# Designing a minibinder for a GyrI-like protein

The target is a GyrI-like domain-containing protein from Streptosporangiaceae. Its site comprises a strand and neighbouring strands and loops, faced by a 63-residue minibinder.

Target sequence: MITVEYRQAMVMDLDGAKGVPEWAEDLWELSDRANVTNWFIATANVGIITSEADEWHRIEVTLELWDGEPPADDVLWARGETVELYSSSGKLHMVGPFGNSSGKLIDLREQARNWLVRANVRPGPGARYSDEQPPEGLETYRLQFWPALP

Starting binder: DDGIIEIVARGYKDDDGNYRLAVLDDDDNVVAYVIIDKDDGSRTAEIVDPNVSDLSKADLLAL

In silico complex, binder last:
């Protein structure tokens, strides 16, 4: 589980800024743009989720590697966005805006290539509030990666 | 903390044309499958070893 802070959470390649090409957008510029564009946007090595549910809450994320475009799932996962993401190492994890990692890693098994990423969000199983921790159960996310074709 | 926090899976089309999600543990071993029917999108879940898995079929069907 990862914490959304200032409405944002990220999927990030382990190389971070060290592995990006010259054209890659700076992380802070991408973060600023995410606030006014779309709830899921990306540049090299970084994708940013902008949560509509709360500015500060814990989310569950499923990370999937697919051979090709996954089947549409408009019953469970009605809300989605598909973007391109370059990944230098092919190894990614969920990260909060201040660098807190979930510790869970997806290995895309290829390096230095473009991926299509479909992000989905749905209502979580039910809000749980606490005085000492961020709320949970507001949103559940899914990220699906497959090779971008030429 | 006690539930599934994050799931990593591999998706593919099986020999029958249905879709499968193979749920992975931290060592990339498959611990469960979700099978998605190619015609109607219905889902079934199979746990590889129910004696050692803490996954539930309900959680798998919600992926």
């Amino acid at each position: 589980m990862i914490t959304v802070e200032y409405r944002q959470a990220m999927v990030m390649d382990l190389d971070g800024a060290k592995g990006v090409p010259e054209w890659a957008e700076d992380l802070w510029e991408l973060s600023d743009r995410a606030n006014v564009t779309n709830w899921f946007i990306a540049t090299a090595n970084v994708g940013i989720i902008t949560s509509e549910a709360d500015e500060w809450h814990r989310i569950e994320v499923t990370l999937e590697l697919w051979d090709g475009e996954p089947p549409a799932d408009d019953v469970l996962w009605a809300r989605g966005e598909t973007v391109e993401l370059y990944s230098s190492s092919g190894k990614l994890h969920m990260v909060g805006p201040f660098g807190n990692s979930s510790g869970k890693l997806i290995d895309l098994r290829e390096q230095a290539r473009n991926w299509l990423v479909r992000a989905n969000v749905r209502p979580g199983p039910g809000a749980r509030y606490s005085d000492e921790q961020p709320p949970e159960g507001l949103e559940t996310y899914r990220l699906q990666f497959w090779p971008a074709l030429p | 903390d006690d539930g599934i926090i994050e799931i990593v899976a591999r998706g593919y089309k099986d020999d029958d044309g249905n879709y499968r999600l193979a749920v992975l543990d931290d060592d990339d071993n498959v611990v469960a499958y979700v099978i998605i029917d190619k015609d109607d999108g219905s889902r079934t879940a199979e746990i590889v070893d129910p004696n050692v898995s803490d996954l539930s079929k309900a959680d798998l069907l919600a992926l």

All structures and outcomes here come from computation and interface scoring, not from experiment. Each trial alters the working design, the best so far, and is compared with it; only improvements carry forward. Positions refer to the binder, while residues written like V61 belong to the target.

## Trial 1

Problem: The swaps are I to R at position 4, I to Y at 5, G to L at 11 and R to D at 43. Both isoleucines graze E60, the glycine pairs its backbone with L65 and D67, and the arginine salt-bridges D73. What happens?

Solution: The variant is far inferior by the score, with no reliable pose. Crowding at 11 or charge repulsion from D73 could be responsible.

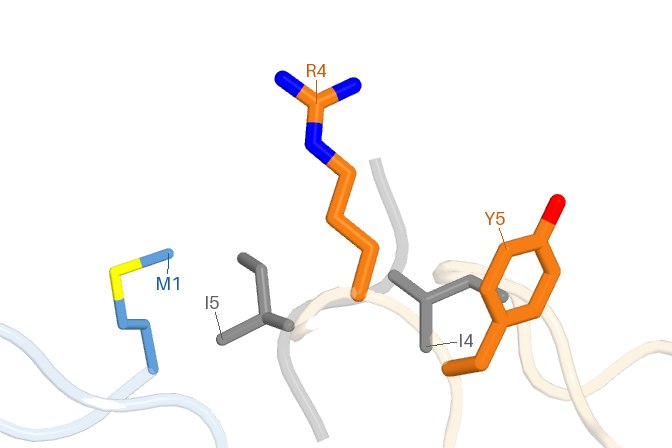
I to R at 4 and I to Y at 5 appear near M1 on the earlier pose, with old side chains gray, new ones orange and target residues blue. Only one of the repeated predictions is pictured each time, with dashes for its possible hydrogen bonds; only those that persist from model to model count as bonds in the text.

## Trial 2

Problem: What follows from E to T at position 6 and L to P at 63? The glutamate contacts M94 and K104 and hydrogen-bonds S102; the terminal leucine brushes T62, L76, W77 and R142.

Solution: By the score, this is inferior. Threonine meets L63 and K104, and proline rests on W77. Losing M94 and S102 may matter, though proline could contribute.

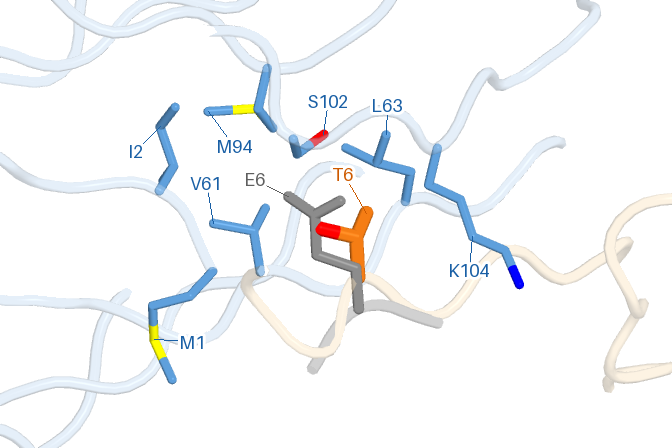
E to T at 6 is shown with L63, M94, S102 and K104.

## Trial 3

Problem: Take E to M at position 6, I to H at 7, Y to V at 19 and D to Y at 26. The old residues respectively contact M94, S102 and K104; pair with V61 and L63; lie against W66 and P71; and salt-bridge K104. How does it fare?

Solution: It scores about level. Methionine adds L63 and L105, histidine hydrogen-bonds E60, and valine keeps both partners, but tyrosine replaces the salt bridge with packing. Gains and losses may cancel.

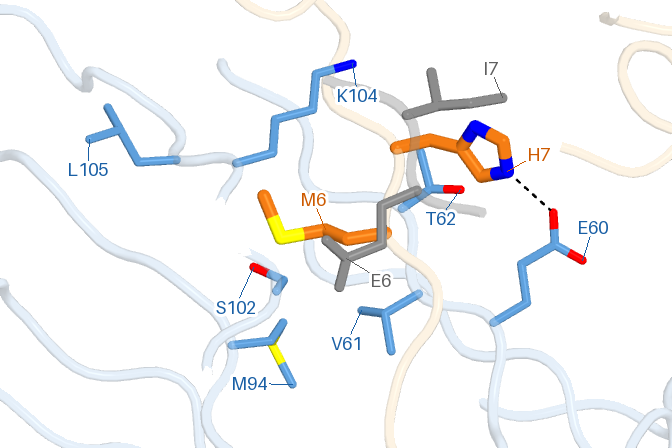
E to M at 6 and I to H at 7 are shown with E60, M94 and K104.

## Trial 4

Problem: Consider E to W at position 6, V to A at 8, Y to L at 12 and R to Y at 43. Beforehand, 6 touches M94 and K104, 8 touches K104 and I106, 12 skims W66, and 43 salt-bridges D73. What results?

Solution: The result is far inferior by the score, and its pose is uncertain. Tryptophan may be too bulky, alanine too small, or the salt bridge missed.

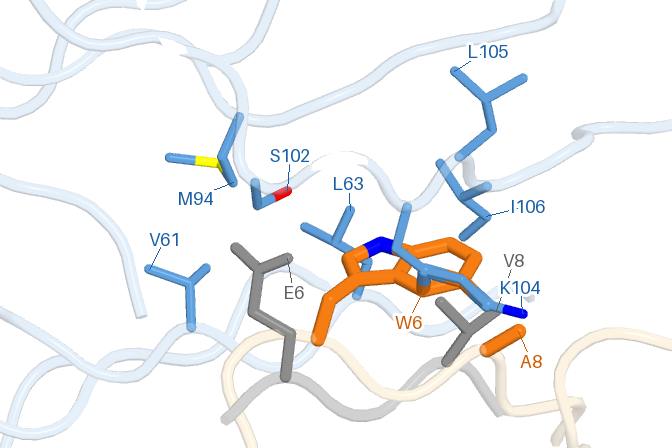
E to W at 6 and V to A at 8 are shown with M94, K104 and I106.

## Trial 5

Problem: What about E to I at position 6 and A to R at 62? The glutamate contacts M94, S102 and K104, while alanine's backbone hydrogen-bonds R122.

Solution: This pair is superior by the score and becomes the working design. Isoleucine reaches V61 as well, and position 5 gains backbone pairing with V61. Arginine leans on R122, despite their like charges, and on P125, and hydrogen-bonds the P123 backbone. Isoleucine plausibly suits both the strand and its greasy neighbours, but neither swap is isolated.

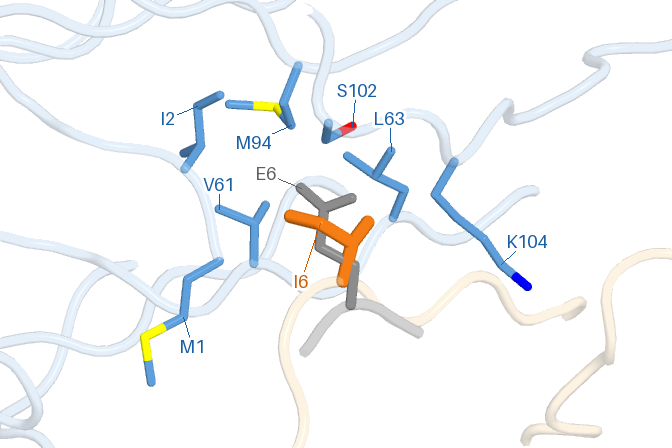
E to I at 6 is shown with V61, M94, S102 and K104.

## Trial 6

Problem: The swaps are G to S at position 3, I to L at 5 and R to Q at 62. Glycine has no lasting contact, isoleucine meets M1 and V61, and arginine engages R122, P123 and P125. Does the score move?

Solution: Hardly. Leucine adds E60, and position 28 gains a salt bridge to R109. Glutamine keeps only the backbone bond to R122, suggesting arginine's extra contacts are dispensable.

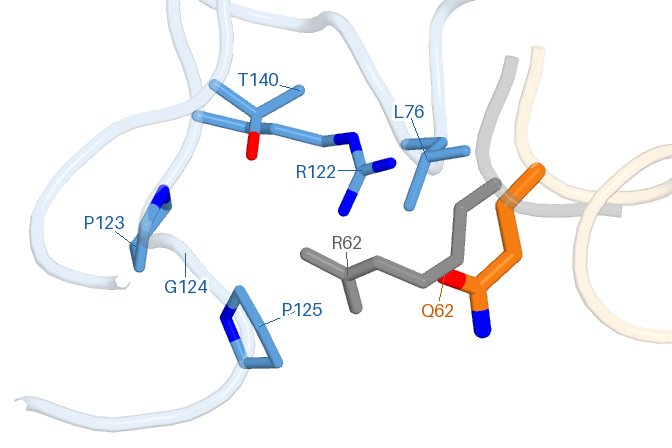
R to Q at 62 is shown with R122, P123 and P125.

## Trial 7

Problem: What do I to V at position 7 and V to I at 8 do? The first residue pairs with V61 and L63 and touches T62; the second contacts L63, K104 and I106.

Solution: The score is essentially unchanged. Valine preserves the contacts at 7, and isoleucine trades K104 for L105. These similar, strand-friendly residues seem interchangeable here.

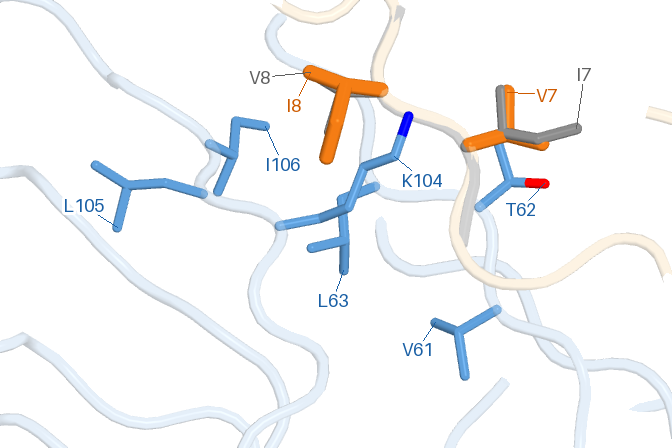
I to V at 7 and V to I at 8 are shown with T62, L105 and I106.

## Trial 8

Problem: Take D to P at position 1, which has no stable contact, and R to V at 62, which touches R122, P123 and P125. What is the effect?

Solution: The designs score about alike. Proline grazes R58 and E136. Valine still touches R122 and keeps the backbone bond, which needs no particular side chain.

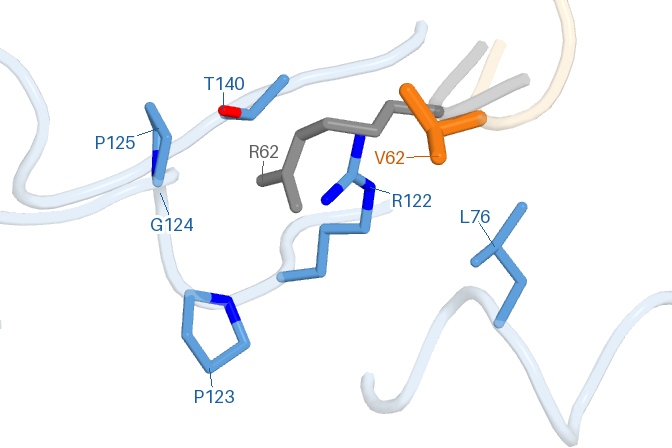
R to V at 62 is shown with R122 and P125.

## Trial 9

Problem: How do G to S at position 3, I to V at 7 and Y to W at 12 fare? Glycine lacks steady contacts, isoleucine lies along V61 to L63, and tyrosine skims W66.

Solution: They score about the same. Serine stays free, valine keeps the pairing, and tryptophan only brushes W66 and D67, so the interface changes little.

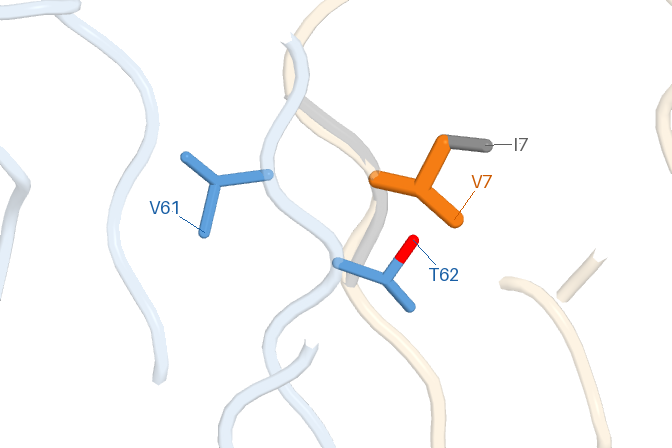
I to V at 7 is shown with V61 and T62.

## Trial 10

Problem: Consider G to I at position 11 and R to Q at 62. Glycine pairs with L65, and arginine engages R122, P123 and P125. What happens?

Solution: The variant is inferior by the score, and the pose shifts. Isoleucine contacts W66, D67 and G68 but loses the L65 pairing, glutamine moves to L76, and position 6 leaves V61 and M94. Since trial 6 tolerates glutamine, bulk at 11 is the likelier cause.

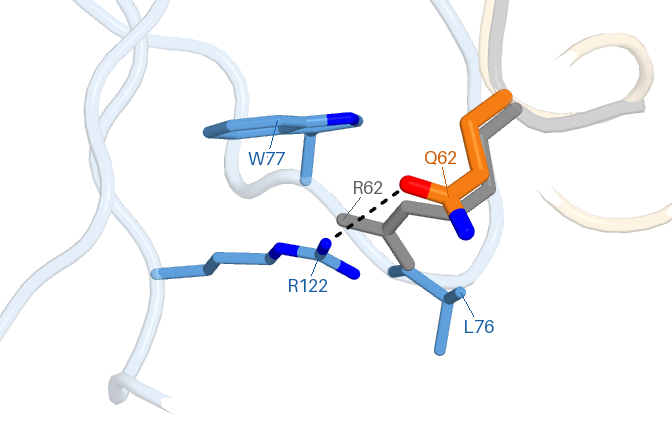
R to Q at 62 is shown with L76, W77 and R122, the old binder laid onto the new pose.

## Trial 11

Problem: The swaps are I to T at position 5, G to S at 11 and D to V at 25. The old residues respectively meet M1 and V61, pair with L65, and graze K104. What results?

Solution: By the score it is far inferior, and no dependable pose emerges. Even a small side chain may disturb position 11, though the other swaps remain suspects.

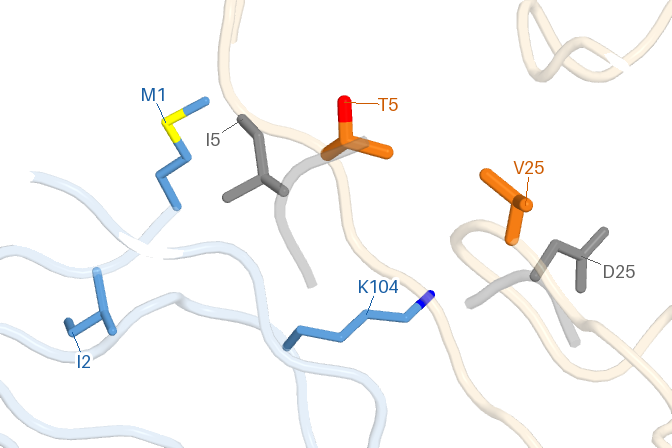
I to T at 5 and D to V at 25 appear with M1 and K104 on the earlier pose.

## Trial 12

Problem: What follows from I to V at position 4, Y to H at 12, L to I at 21 and L to I at 63? Positions 4 and 12 skim E60 and W66, 21 contacts E64 and W66, and 63 touches T62 and hydrogen-bonds W77.

Solution: The score stays roughly level. Position 21 keeps only W66, and the others make faint contacts at most. The lost contacts appear to matter little.

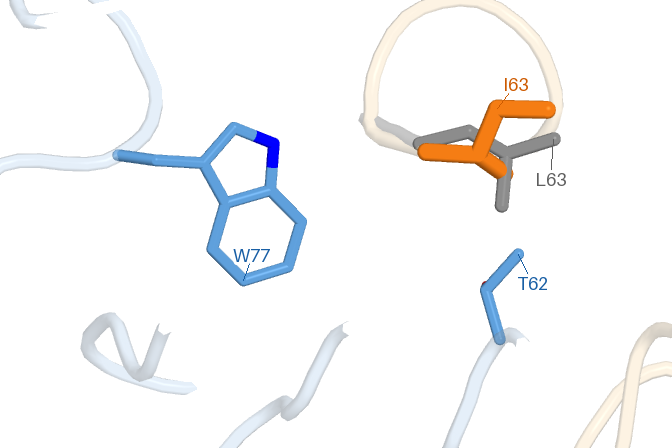
L to I at 63 is shown with T62 and W77.

## Trial 13

Problem: Take D to S at position 1, I to D at 5, I to V at 7 and D to F at 59. Neither aspartate has lasting contacts; 5 meets M1 and V61, and 7 runs along V61 to L63. How does it fare?

Solution: It is superior by the score, and all four swaps carry forward. Aspartate 5 pairs with M1, valine keeps its contacts, serine grazes R58, and phenylalanine stays clear of the target. Salt bridges appear from position 10 to D67 and from 28 to R109. They may help, but no single swap earns the credit.

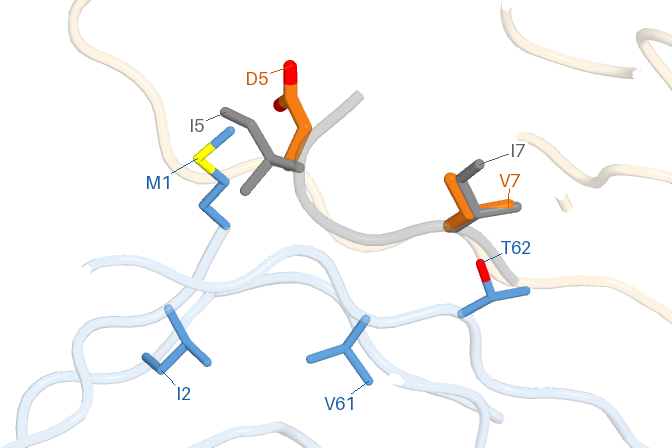
I to D at 5 and I to V at 7 are shown with M1, V61 and T62.

## Trial 14

Problem: What about R to L at position 10 and L to N at 24? Arginine salt-bridges D67 while lying near R109, and leucine brushes K104.

Solution: This pair is inferior by the score. The new leucine rests on L65, and asparagine still brushes K104. The salt bridges to D67 and from 28 to R109 both vanish, a plausible cost.

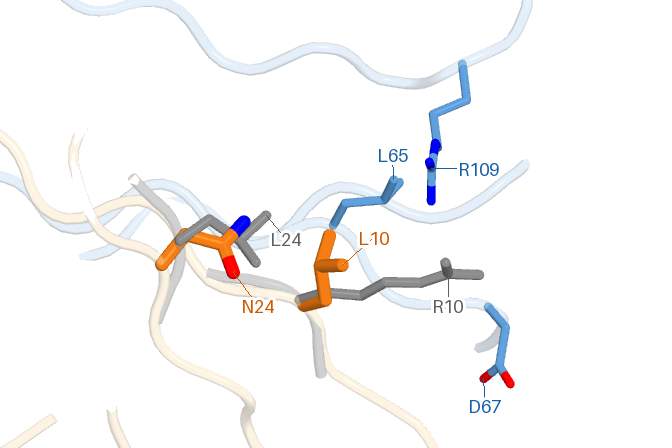
R to L at 10 and L to N at 24 are shown with L65, D67 and R109.

## Trial 15

Problem: Consider I to T at position 4, which contacts M1, I2 and S102, and A to V at 9, which pairs with L63 and L65. Does the score move?

Solution: It remains comparable. Valine keeps the pairing and adds T62 and E64, perhaps offsetting threonine's reduced contact and the loss of position 10's bridge to D67.

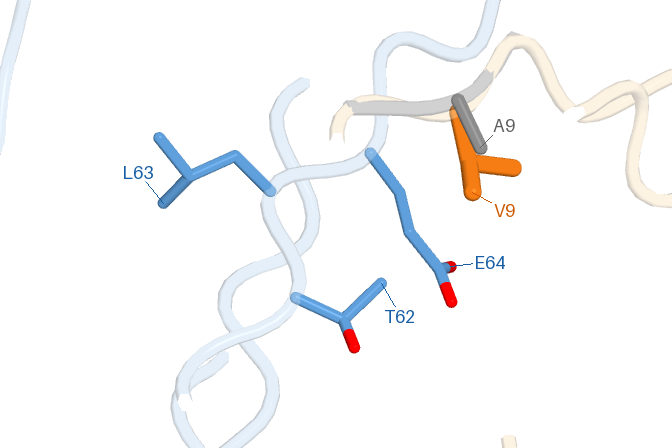
A to V at 9 is shown with T62, L63 and E64.

## Trial 16

Problem: The swaps are V to I at position 8, Y to W at 12 and D to G at 54. Valine contacts K104 and I106, tyrosine skims W66, and aspartate has no steady partner. What happens?

Solution: The variant is superior by the score and is kept. Isoleucine meets L63, L105 and I106, tryptophan brushes W66 and D67, and glycine stays free. Positions 5 and 11 regain backbone pairing with V61 and D67. Better hydrophobic filling may help, but the first two swaps appear in level trials (7 and 9), so the contacts do not fully explain the gain.

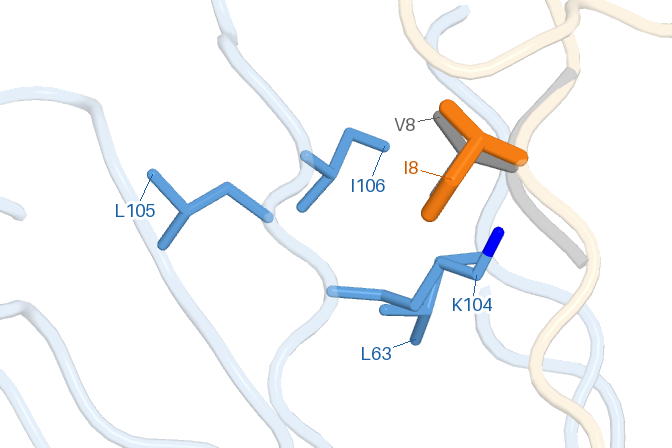
V to I at 8 is shown with L63, K104, L105 and I106.

## What the target wants

The best design combines trials 5, 13 and 16. It is far superior to the start by the score, with a confidently predicted interface.

Final binder: SDGIDIVIARGWKDDDGNYRLAVLDDDDNVVAYVIIDKDDGSRTAEIVDPNVSGLSKAFLLRL

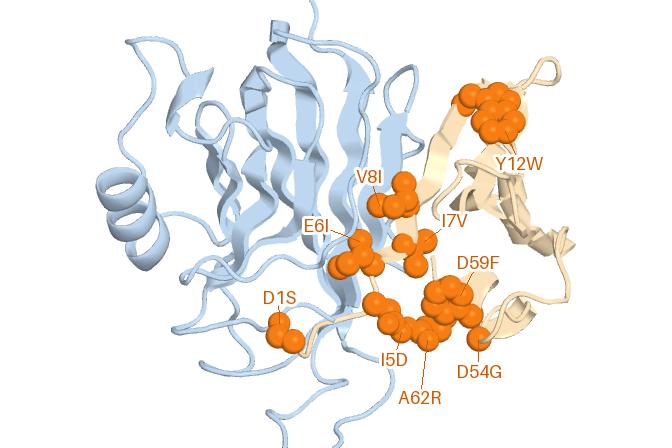
The final complex shows the target in pale blue, the binder in pale orange and side chains changed from the start as orange spheres.

The predictions favor a binder strand that pairs with V61, L63, L65 and D67 through the backbone at positions 5, 7, 9 and 11. They favor isoleucine at 6 and 8 against the V61, L63 and K104 to I106 patch, valine or isoleucine at 7, and a small residue at 9. Nonpolar surfaces at 19 and 21 cover W66. Aspartates at 26 and 28 meet K104 and R109, arginine at 43 meets D73, and 62 tolerates several side chains.

The predictions discourage replacing glycine at 11 or arginine at 10 or 43, and placing threonine or tryptophan at 6. These cautions are inferences, because each such swap comes with others.